# Nanobody substitutions at the surface of a plasmid stabilization protein

The surface covered by this nanobody combines nonpolar side chains on several strands, an adjoining loop, and charged residues along the margins. It belongs to the target, a plasmid stabilization protein from Pseudomonadota.

Target sequence: MKLVFSREARDDFVRLRTFIAEHDAAAAERIARALVQGIGRLTRHPRLGKRVAIAPEEFAPDEIRDWLVSAYVVRYLVLGDRVVVLRIWHEKEDRP

Starting nanobody: EVQLVESGGGLVQAGGSLRLSCVASGITLSPYITAWYRQPPGNERDWVATILLDGTKYADSVKGRFTVSRDNAKNTLYLQMNSLEPEDTATYYCWDGVFNIWGQGTLVTVSS

In silico complex, binder last:
Amino acid sequence: MKLVFSREARDDFVRLRTFIAEHDAAAAERIARALVQGIGRLTRHPRLGKRVAIAPEEFAPDEIRDWLVSAYVVRYLVLGDRVVVLRIWHEKEDRP
Amino acid sequence: EVQLVESGGGLVQAGGSLRLSCVASGITLSPYITAWYRQPPGNERDWVATILLDGTKYADSVKGRFTVSRDNAKNTLYLQMNSLEPEDTATYYCWDGVFNIWGQGTLVTVSS
């Protein structure tokens, strides 16, 4: 499957990498590599992520999923021939 | 400020039609995934339709009667509802999957 990043996901990745690098450049590089590897796995196994909960016992459409990589949540979409990365954030950020 | 605003709800007789609008402000509506849900009075929220980049999906209860569309120039998602039944009475909500945000809802009441 093809891998596509939304504009929002690209901005998220830059933001996260820049923030980490200001405090620990080695950690920023390690985490960036782990994210690239984890995201790359979705092209072969697109349903590794969990369905997105929008309320107790209620889920978003099955095509949108969350995948946890090294304390980062990757929200992505499965469309026919592609995986679209929608958002990336640290699990301790206040994201739904 | 980021928000979705639904409109077009109201009272209609069974067999009638309504078109709902969902206008986004502060963001561009996702080209990848958006959806319509509804919440009947006193009941849980039900899925109605999903708009994907490569197609649309509908709940069985609305297939053939409801049609979704979007107008990118107006940053607006539409739900065309035909052949309305009393069971379609609900507050209708739109949802954007990239930003994970909901509108405030618009009430549709279908009388027999």

Numbering is sequential along each chain, without an antibody scheme. All structures are computed, and every statement about binding rests on prediction rather than measurement. Each candidate is made from, and compared with, the incumbent, the best design so far. Substitutions are always in the binder.

## CDR3 and the target loop

Candidate 1 combines Phe99Arg and Asn100Phe in CDR3. Due to this pair, the predicted interaction is reinforced. Asn100 lies against target Pro96, whereas Phe100 settles among target Val52, Ile54, Ala60, Ile64 and Arg75. Position 99 gives up packing on target Glu8 and brings a positive charge near target Arg87, while binder Arg45 gains a salt bridge to target Glu58. Burial of the new ring plausibly outweighs any repulsion, although neither substitution is isolated. Both are carried forward.

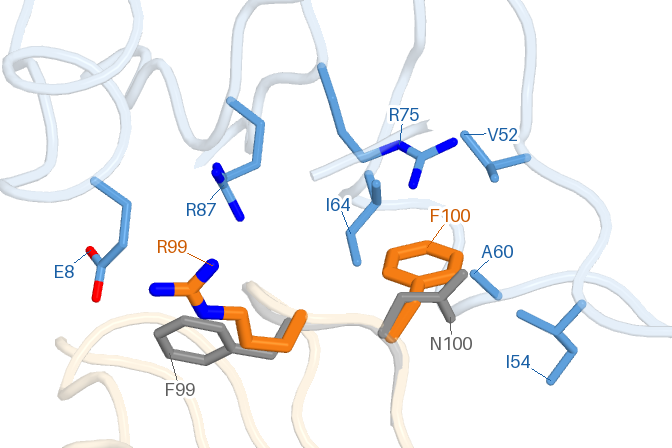
Asn100Phe and Phe99Arg near target Glu8, Ile54, Ile64 and Arg87, with old side chains gray, new ones orange and target residues blue. Here and below, any dashes link polar atoms that lie close in one sampled model; the text goes by what most predictions agree on, which may be fewer bonds.

Candidate 2 introduces Lys57Tyr in CDR2 and Phe100Tyr. The predicted effect on target binding is a large impairment. The complex cannot be modelled reliably, so the new contacts are unknown. Tyrosine cannot reproduce the salt bridge from Lys57 to target Glu63, and at position 100 it brings a hydroxyl to a mostly nonpolar site. Either could be costly, and the incumbent stays.

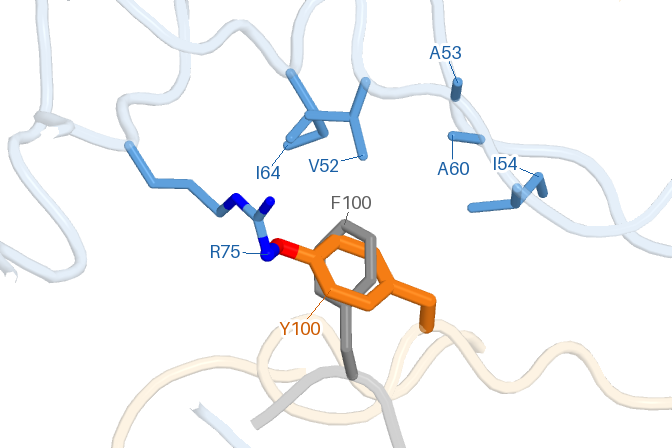
Phe100Tyr with target Val52, Ile54, Ala60, Ile64 and Arg75.

## CDR1 and CDR2 over the target strands

Candidate 3 carries Tyr32Ile and Ile33Val in CDR1. As a result, predicted affinity decreases. Ile32 meets the same target residues as the tyrosine: Ser6, Val84 and Leu86. Val33 keeps target Ile64 and Leu77 but exchanges Pro61 for Leu86. The smaller side chains may cover this surface less fully, and neither is kept.

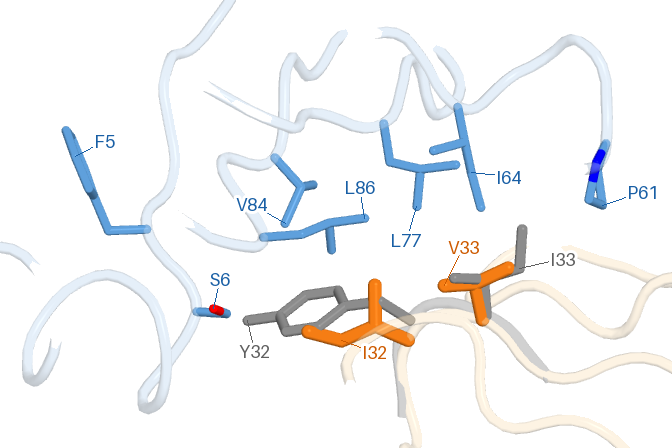
Tyr32Ile and Ile33Val with target Ser6, Pro61, Ile64, Leu77, Val84 and Leu86.

In candidate 4, Thr28Pro and Leu52Met render the modelled binder more potent at binding the target. Thr28 in CDR1 has no persistent partner, and Pro28 only grazes target Arg7. Met52 in CDR2 rests on target Glu63 and Leu79, as the leucine does. These contacts hardly explain the gain, though proline may stiffen its loop and flexible methionine may fit more comfortably. Both enter the incumbent.

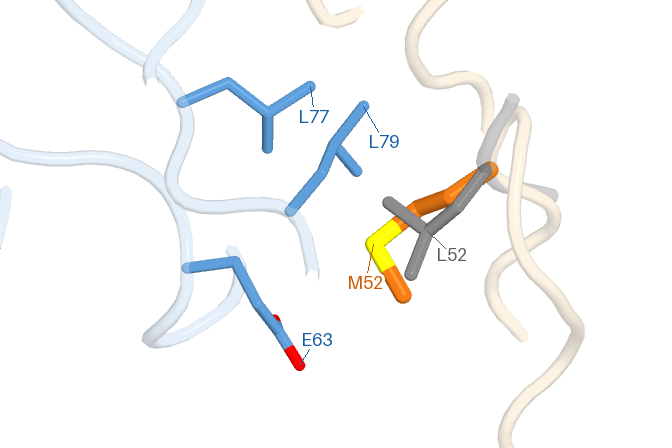
Leu52Met with target Glu63, Leu77 and Leu79.

Candidate 5 places Leu53Phe and Gly55Lys in CDR2. With these substitutions, the predicted interaction is essentially undisturbed. Phe53 keeps target Leu79 and also reaches Arg82 and Val84. Lys55 gains contact with that same leucine, while binder Asp54 loses it, along with a hydrogen bond to the backbone of target Gly80. Binder Tyr32 gains a hydrogen bond to the backbone of target Arg7. Gains and losses may cancel, and the incumbent stands.

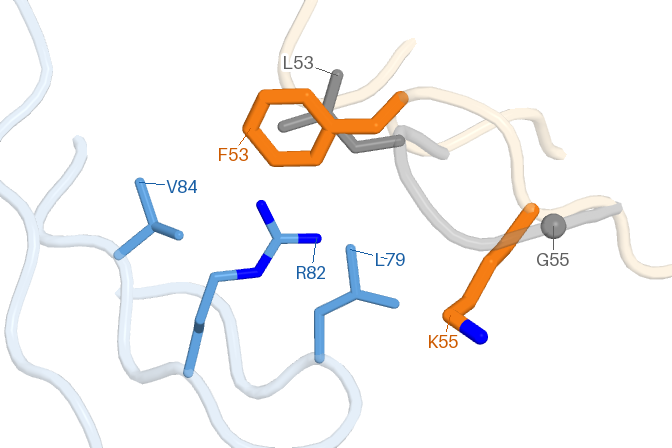
Leu53Phe and Gly55Lys with target Leu79, Arg82 and Val84.

Candidate 6 pairs Ser30Gly in CDR1 with Leu53Phe. A large impairment of binding is expected. Position 30 has no lasting target contact before or after, and Phe53 again spans target Leu79, Arg82 and Val84. Binder Met52 leaves target Glu63, and binder Asp54 again loses its backbone hydrogen bond, so the bulkier ring may disturb its neighbours. The pair is discarded.

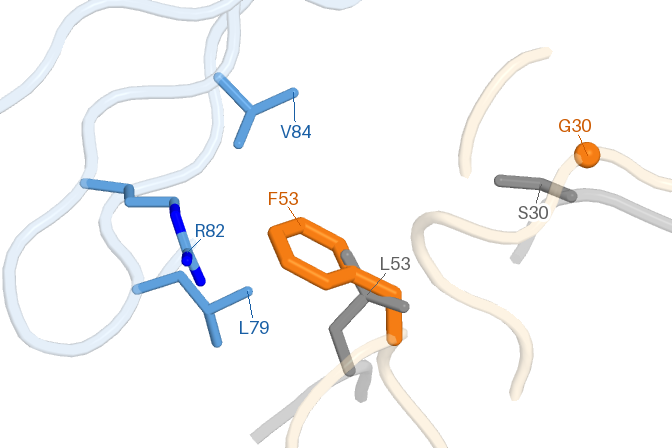
Leu53Phe and Ser30Gly with target Leu79, Arg82 and Val84.

In candidate 7, as a result of Ser30Gly and Gly55Lys, computed affinity increases. Gly30 still lacks a target partner, while Lys55 lies against target Leu79, presumably through its hydrocarbon stem. Binder Asp54 releases target Leu79 and Gly80, and binder Val98 and Arg99 approach target Arg87. Read with the two preceding candidates, this suggests that Lys55 helps and Phe53 costs, although neither is tested alone. Gly30 and Lys55 are carried forward.

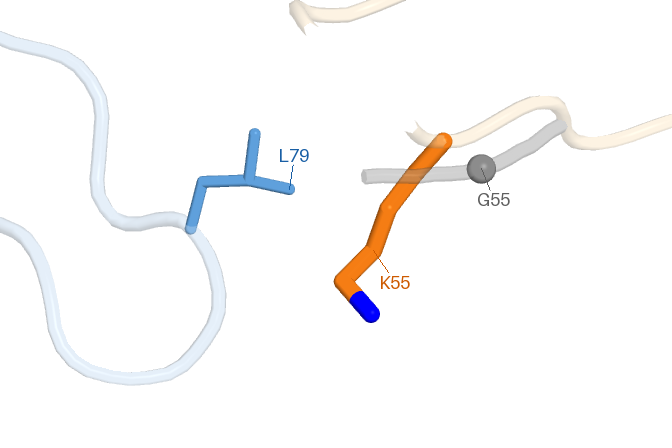
Gly55Lys with target Leu79.

## The binder's aromatic side chains and their surroundings

In candidate 8, Leu53Ile and Phe100Tyr are predicted to render the binder far less potent at binding. Ile53 retains target Leu79 and adds Arg82. Tyr100 keeps target Val52 and Arg75 but loses Ile54, Ala60, Ile64 and Arg95, and binder Trp102 also parts from target Ile54. A penalty for burying the hydroxyl would fit both this result and candidate 2. The incumbent is retained.

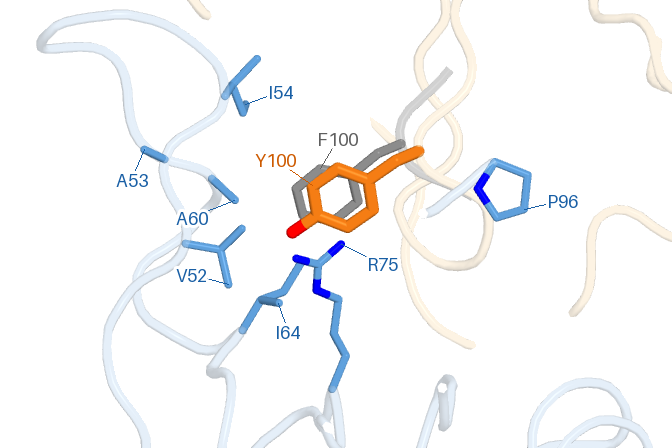
Phe100Tyr with target Val52, Ile54, Ile64, Arg75 and Pro96.

Candidate 9 carries Tyr32Leu and Lys57Arg. Due to these substitutions, the modelled interaction is severely undermined. Leu32 preserves contact with target Ser6, Val84 and Leu86, and Arg57 preserves the salt bridge to target Glu63. The losses appear in CDR3, where Val98 leaves target Arg87 and Arg99 no longer lies against target Glu8. The contacts of the substituted residues do not account for so large a drop. Neither is adopted.

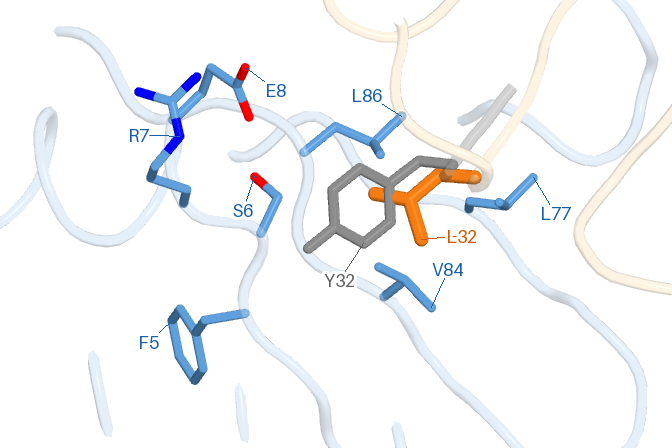
Tyr32Leu with target Ser6, Glu8, Val84 and Leu86.

Candidate 10 introduces Arg99Asn and Phe100Gly. The computed effect on binding is a severe impairment. Asn99 replaces the like-charge approach to target Arg87 with a hydrogen bond, but forfeits the incumbent's salt bridge to target Glu8. Gly100 merely brushes target Pro96, vacating the site around target Ile54 and Ile64. The new hydrogen bond probably cannot repay these losses, and the incumbent remains.

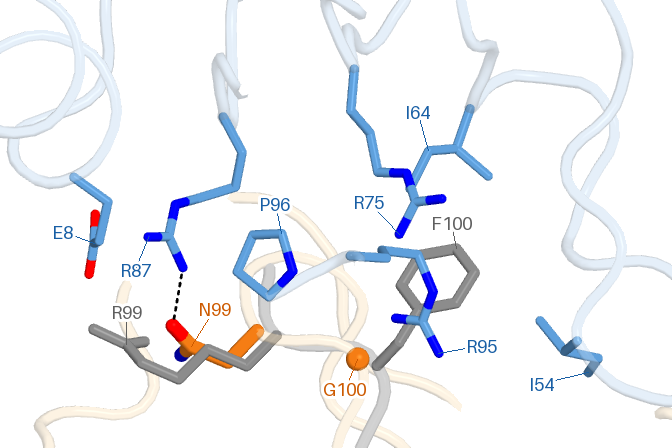
Phe100Gly and Arg99Asn with target Glu8, Ile54, Ile64, Arg87 and Pro96.

In candidate 11, as a result of Trp95Ile and Val98Trp, predicted affinity decreases sharply. In the incumbent, Trp95 covers target Ile54, Ala60, Pro61 and Ile64, while Val98 sits against target Glu8 and Arg87. The candidate has no dependable placement, so a gap at position 95 and crowding at 98 are only conjectures. It is set aside.

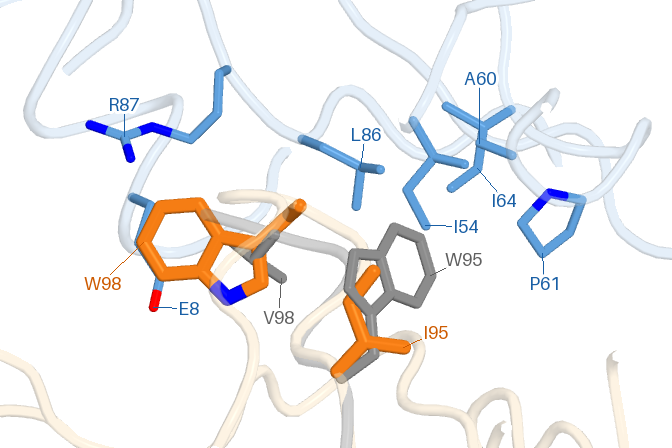
Val98Trp and Trp95Ile laid onto the earlier design's pose, with target Glu8, Ile54, Pro61, Ile64 and Arg87.

In candidate 12, Tyr32Phe and Phe100Leu render the modelled binder much less potent at binding. The first removes a hydroxyl from the ring beside target Ser6, Val84 and Leu86. The second replaces the ring against target Ile54 and Ile64 with a smaller, branched group. Nonpolar character alone seems insufficient at one or both positions, but the bound arrangement is too uncertain to say more. Neither is kept.

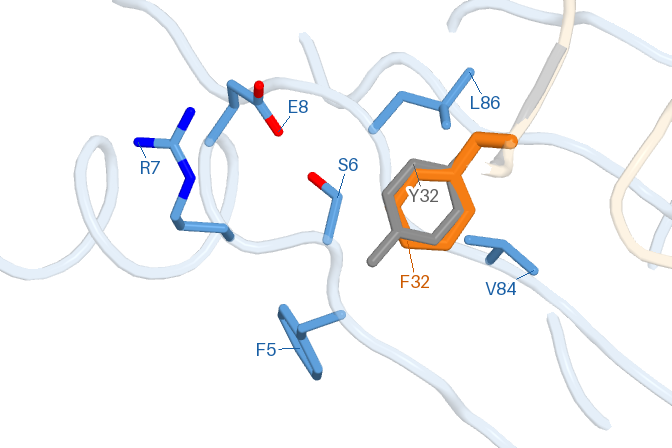
Tyr32Phe with target Ser6, Arg7, Val84 and Leu86.

Candidate 13 combines Tyr32Trp and Leu53Val. The predicted interaction is largely undisturbed by them. Trp32 keeps the tyrosine's partners and adds target Val4, Val53 still meets target Leu79, and binder Val98 loses target Arg87. The larger ring appears tolerated in this pairing, but without a net gain the incumbent stands.

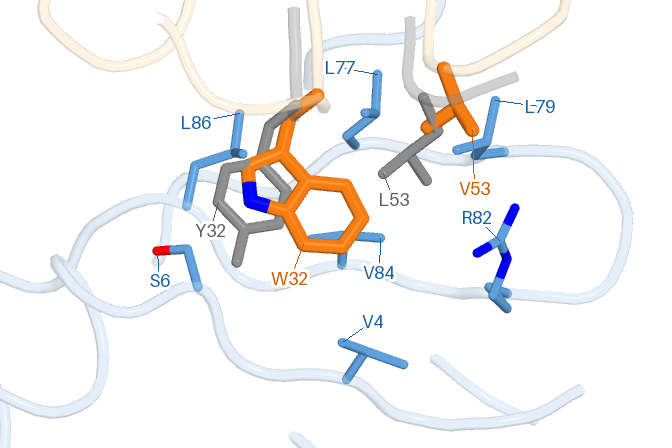
Tyr32Trp and Leu53Val with target Val4, Ser6, Leu79, Val84 and Leu86.

## CDR2 and CDR3 beside charged target residues

Candidate 14 carries Met52Leu and Lys55Ser. The expected consequence is a large impairment of binding. Leu52 touches target Glu63 and Leu79 as methionine does, but the short Ser55 loses hold of target Leu79, and binder Val98 leaves target Arg87. This agrees with candidates 4 and 7 without separating the contributions of the two positions. The pair is dropped.

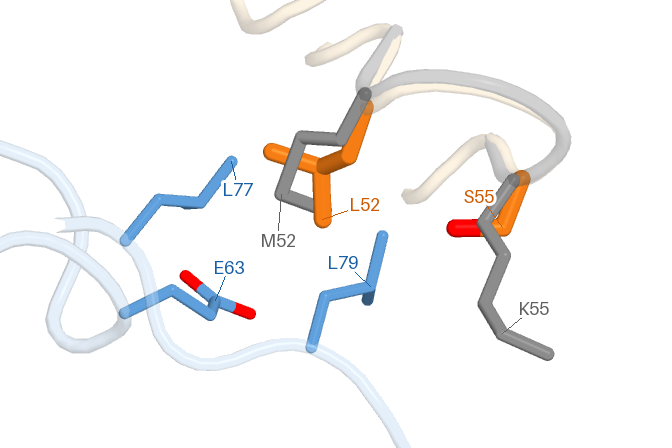
Met52Leu and Lys55Ser with target Glu63, Leu77 and Leu79.

In candidate 15, as a result of Trp95Tyr and Val98Ser, computed affinity decreases steeply. Tyrosine offers a smaller ring to the target patch around Pro61, and serine offers less nonpolar surface to target Glu8 and Arg87. Poorer packing is plausible, but no trustworthy model of the complex emerges. The incumbent is unchanged.

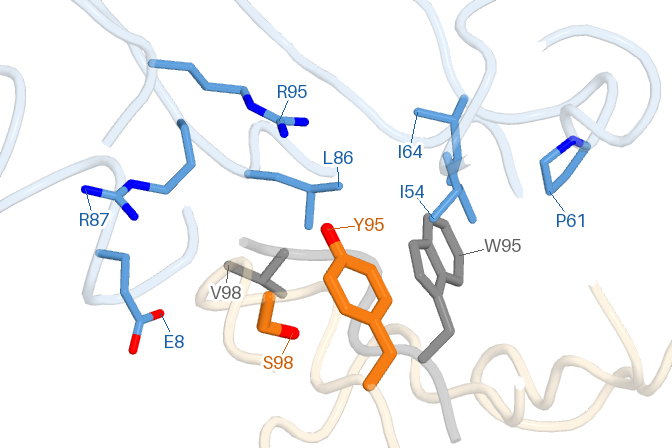
Trp95Tyr and Val98Ser with target Glu8, Ile54, Pro61, Ile64 and Arg87.

In candidate 16, Gly97Trp and Val98Arg are expected to render the binder far less potent at binding. Gly97 skims target Ile64 and Leu86, where an indole may not fit, and arginine at 98 could add positive charge beside target Arg87. Both explanations are tentative because the candidate cannot be positioned with confidence. Neither substitution is retained.

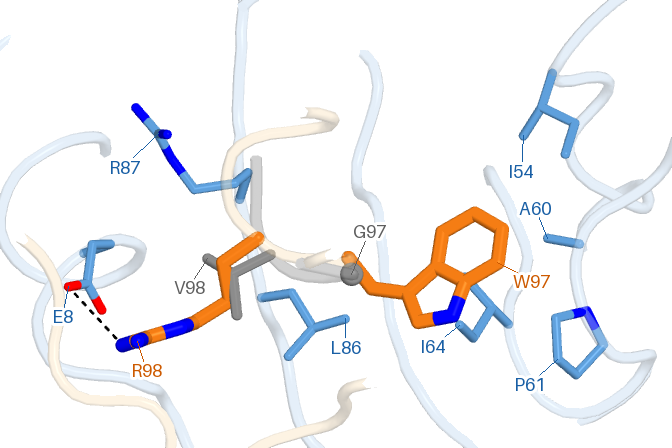
Val98Arg and Gly97Trp with target Glu8, Ile64, Leu86 and Arg87.

## The interface as a whole

Candidate 7 is the best design overall, carrying Thr28Pro, Ser30Gly, Leu52Met, Gly55Lys, Phe99Arg and Asn100Phe. Its interface is confidently modelled, and its predicted binding is far better than that of the starting nanobody.

Final nanobody: EVQLVESGGGLVQAGGSLRLSCVASGIPLGPYITAWYRQPPGNERDWVATIMLDKTKYADSVKGRFTVSRDNAKNTLYLQMNSLEPEDTATYYCWDGVRFIWGQGTLVTVSS

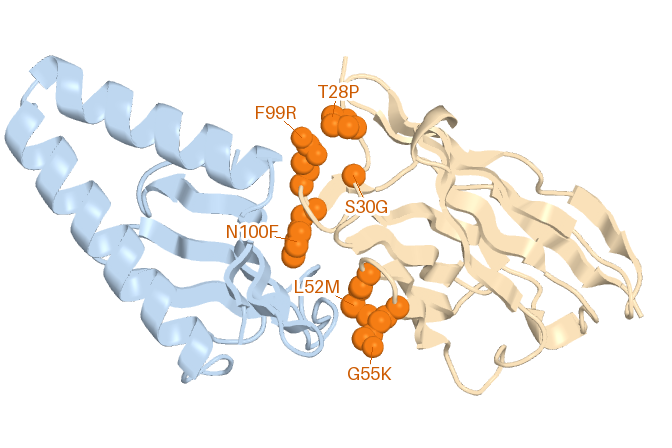
The final complex, with the target pale blue, the binder pale orange and side chains that differ from the start as orange spheres.

Because substitutions come in pairs, preferences at single positions remain inferences. The predictions favor large aromatic side chains, binder Trp95 and Phe100, over the target patch formed by Ile54, Ala60 and Ile64, supported by binder Ile33, Tyr37 and Trp102. They favor tyrosine, or possibly tryptophan, at binder position 32 over target Val84 and Leu86, and the nonaromatic chains of binder Met52, Leu53 and Lys55 around target Leu79. At the margins, positively charged binder Arg45, Lys57 and Arg99 pair with target Glu58, Glu63 and Glu8, respectively.

The predictions disfavor designs that add a hydroxyl to or shrink binder Phe100, make position 32 aliphatic, replace Trp95 and Val98 together, or put bulky residues at 97 and 98. Touching more of the target, as phenylalanine at binder position 53 does, is no assurance of stronger predicted binding.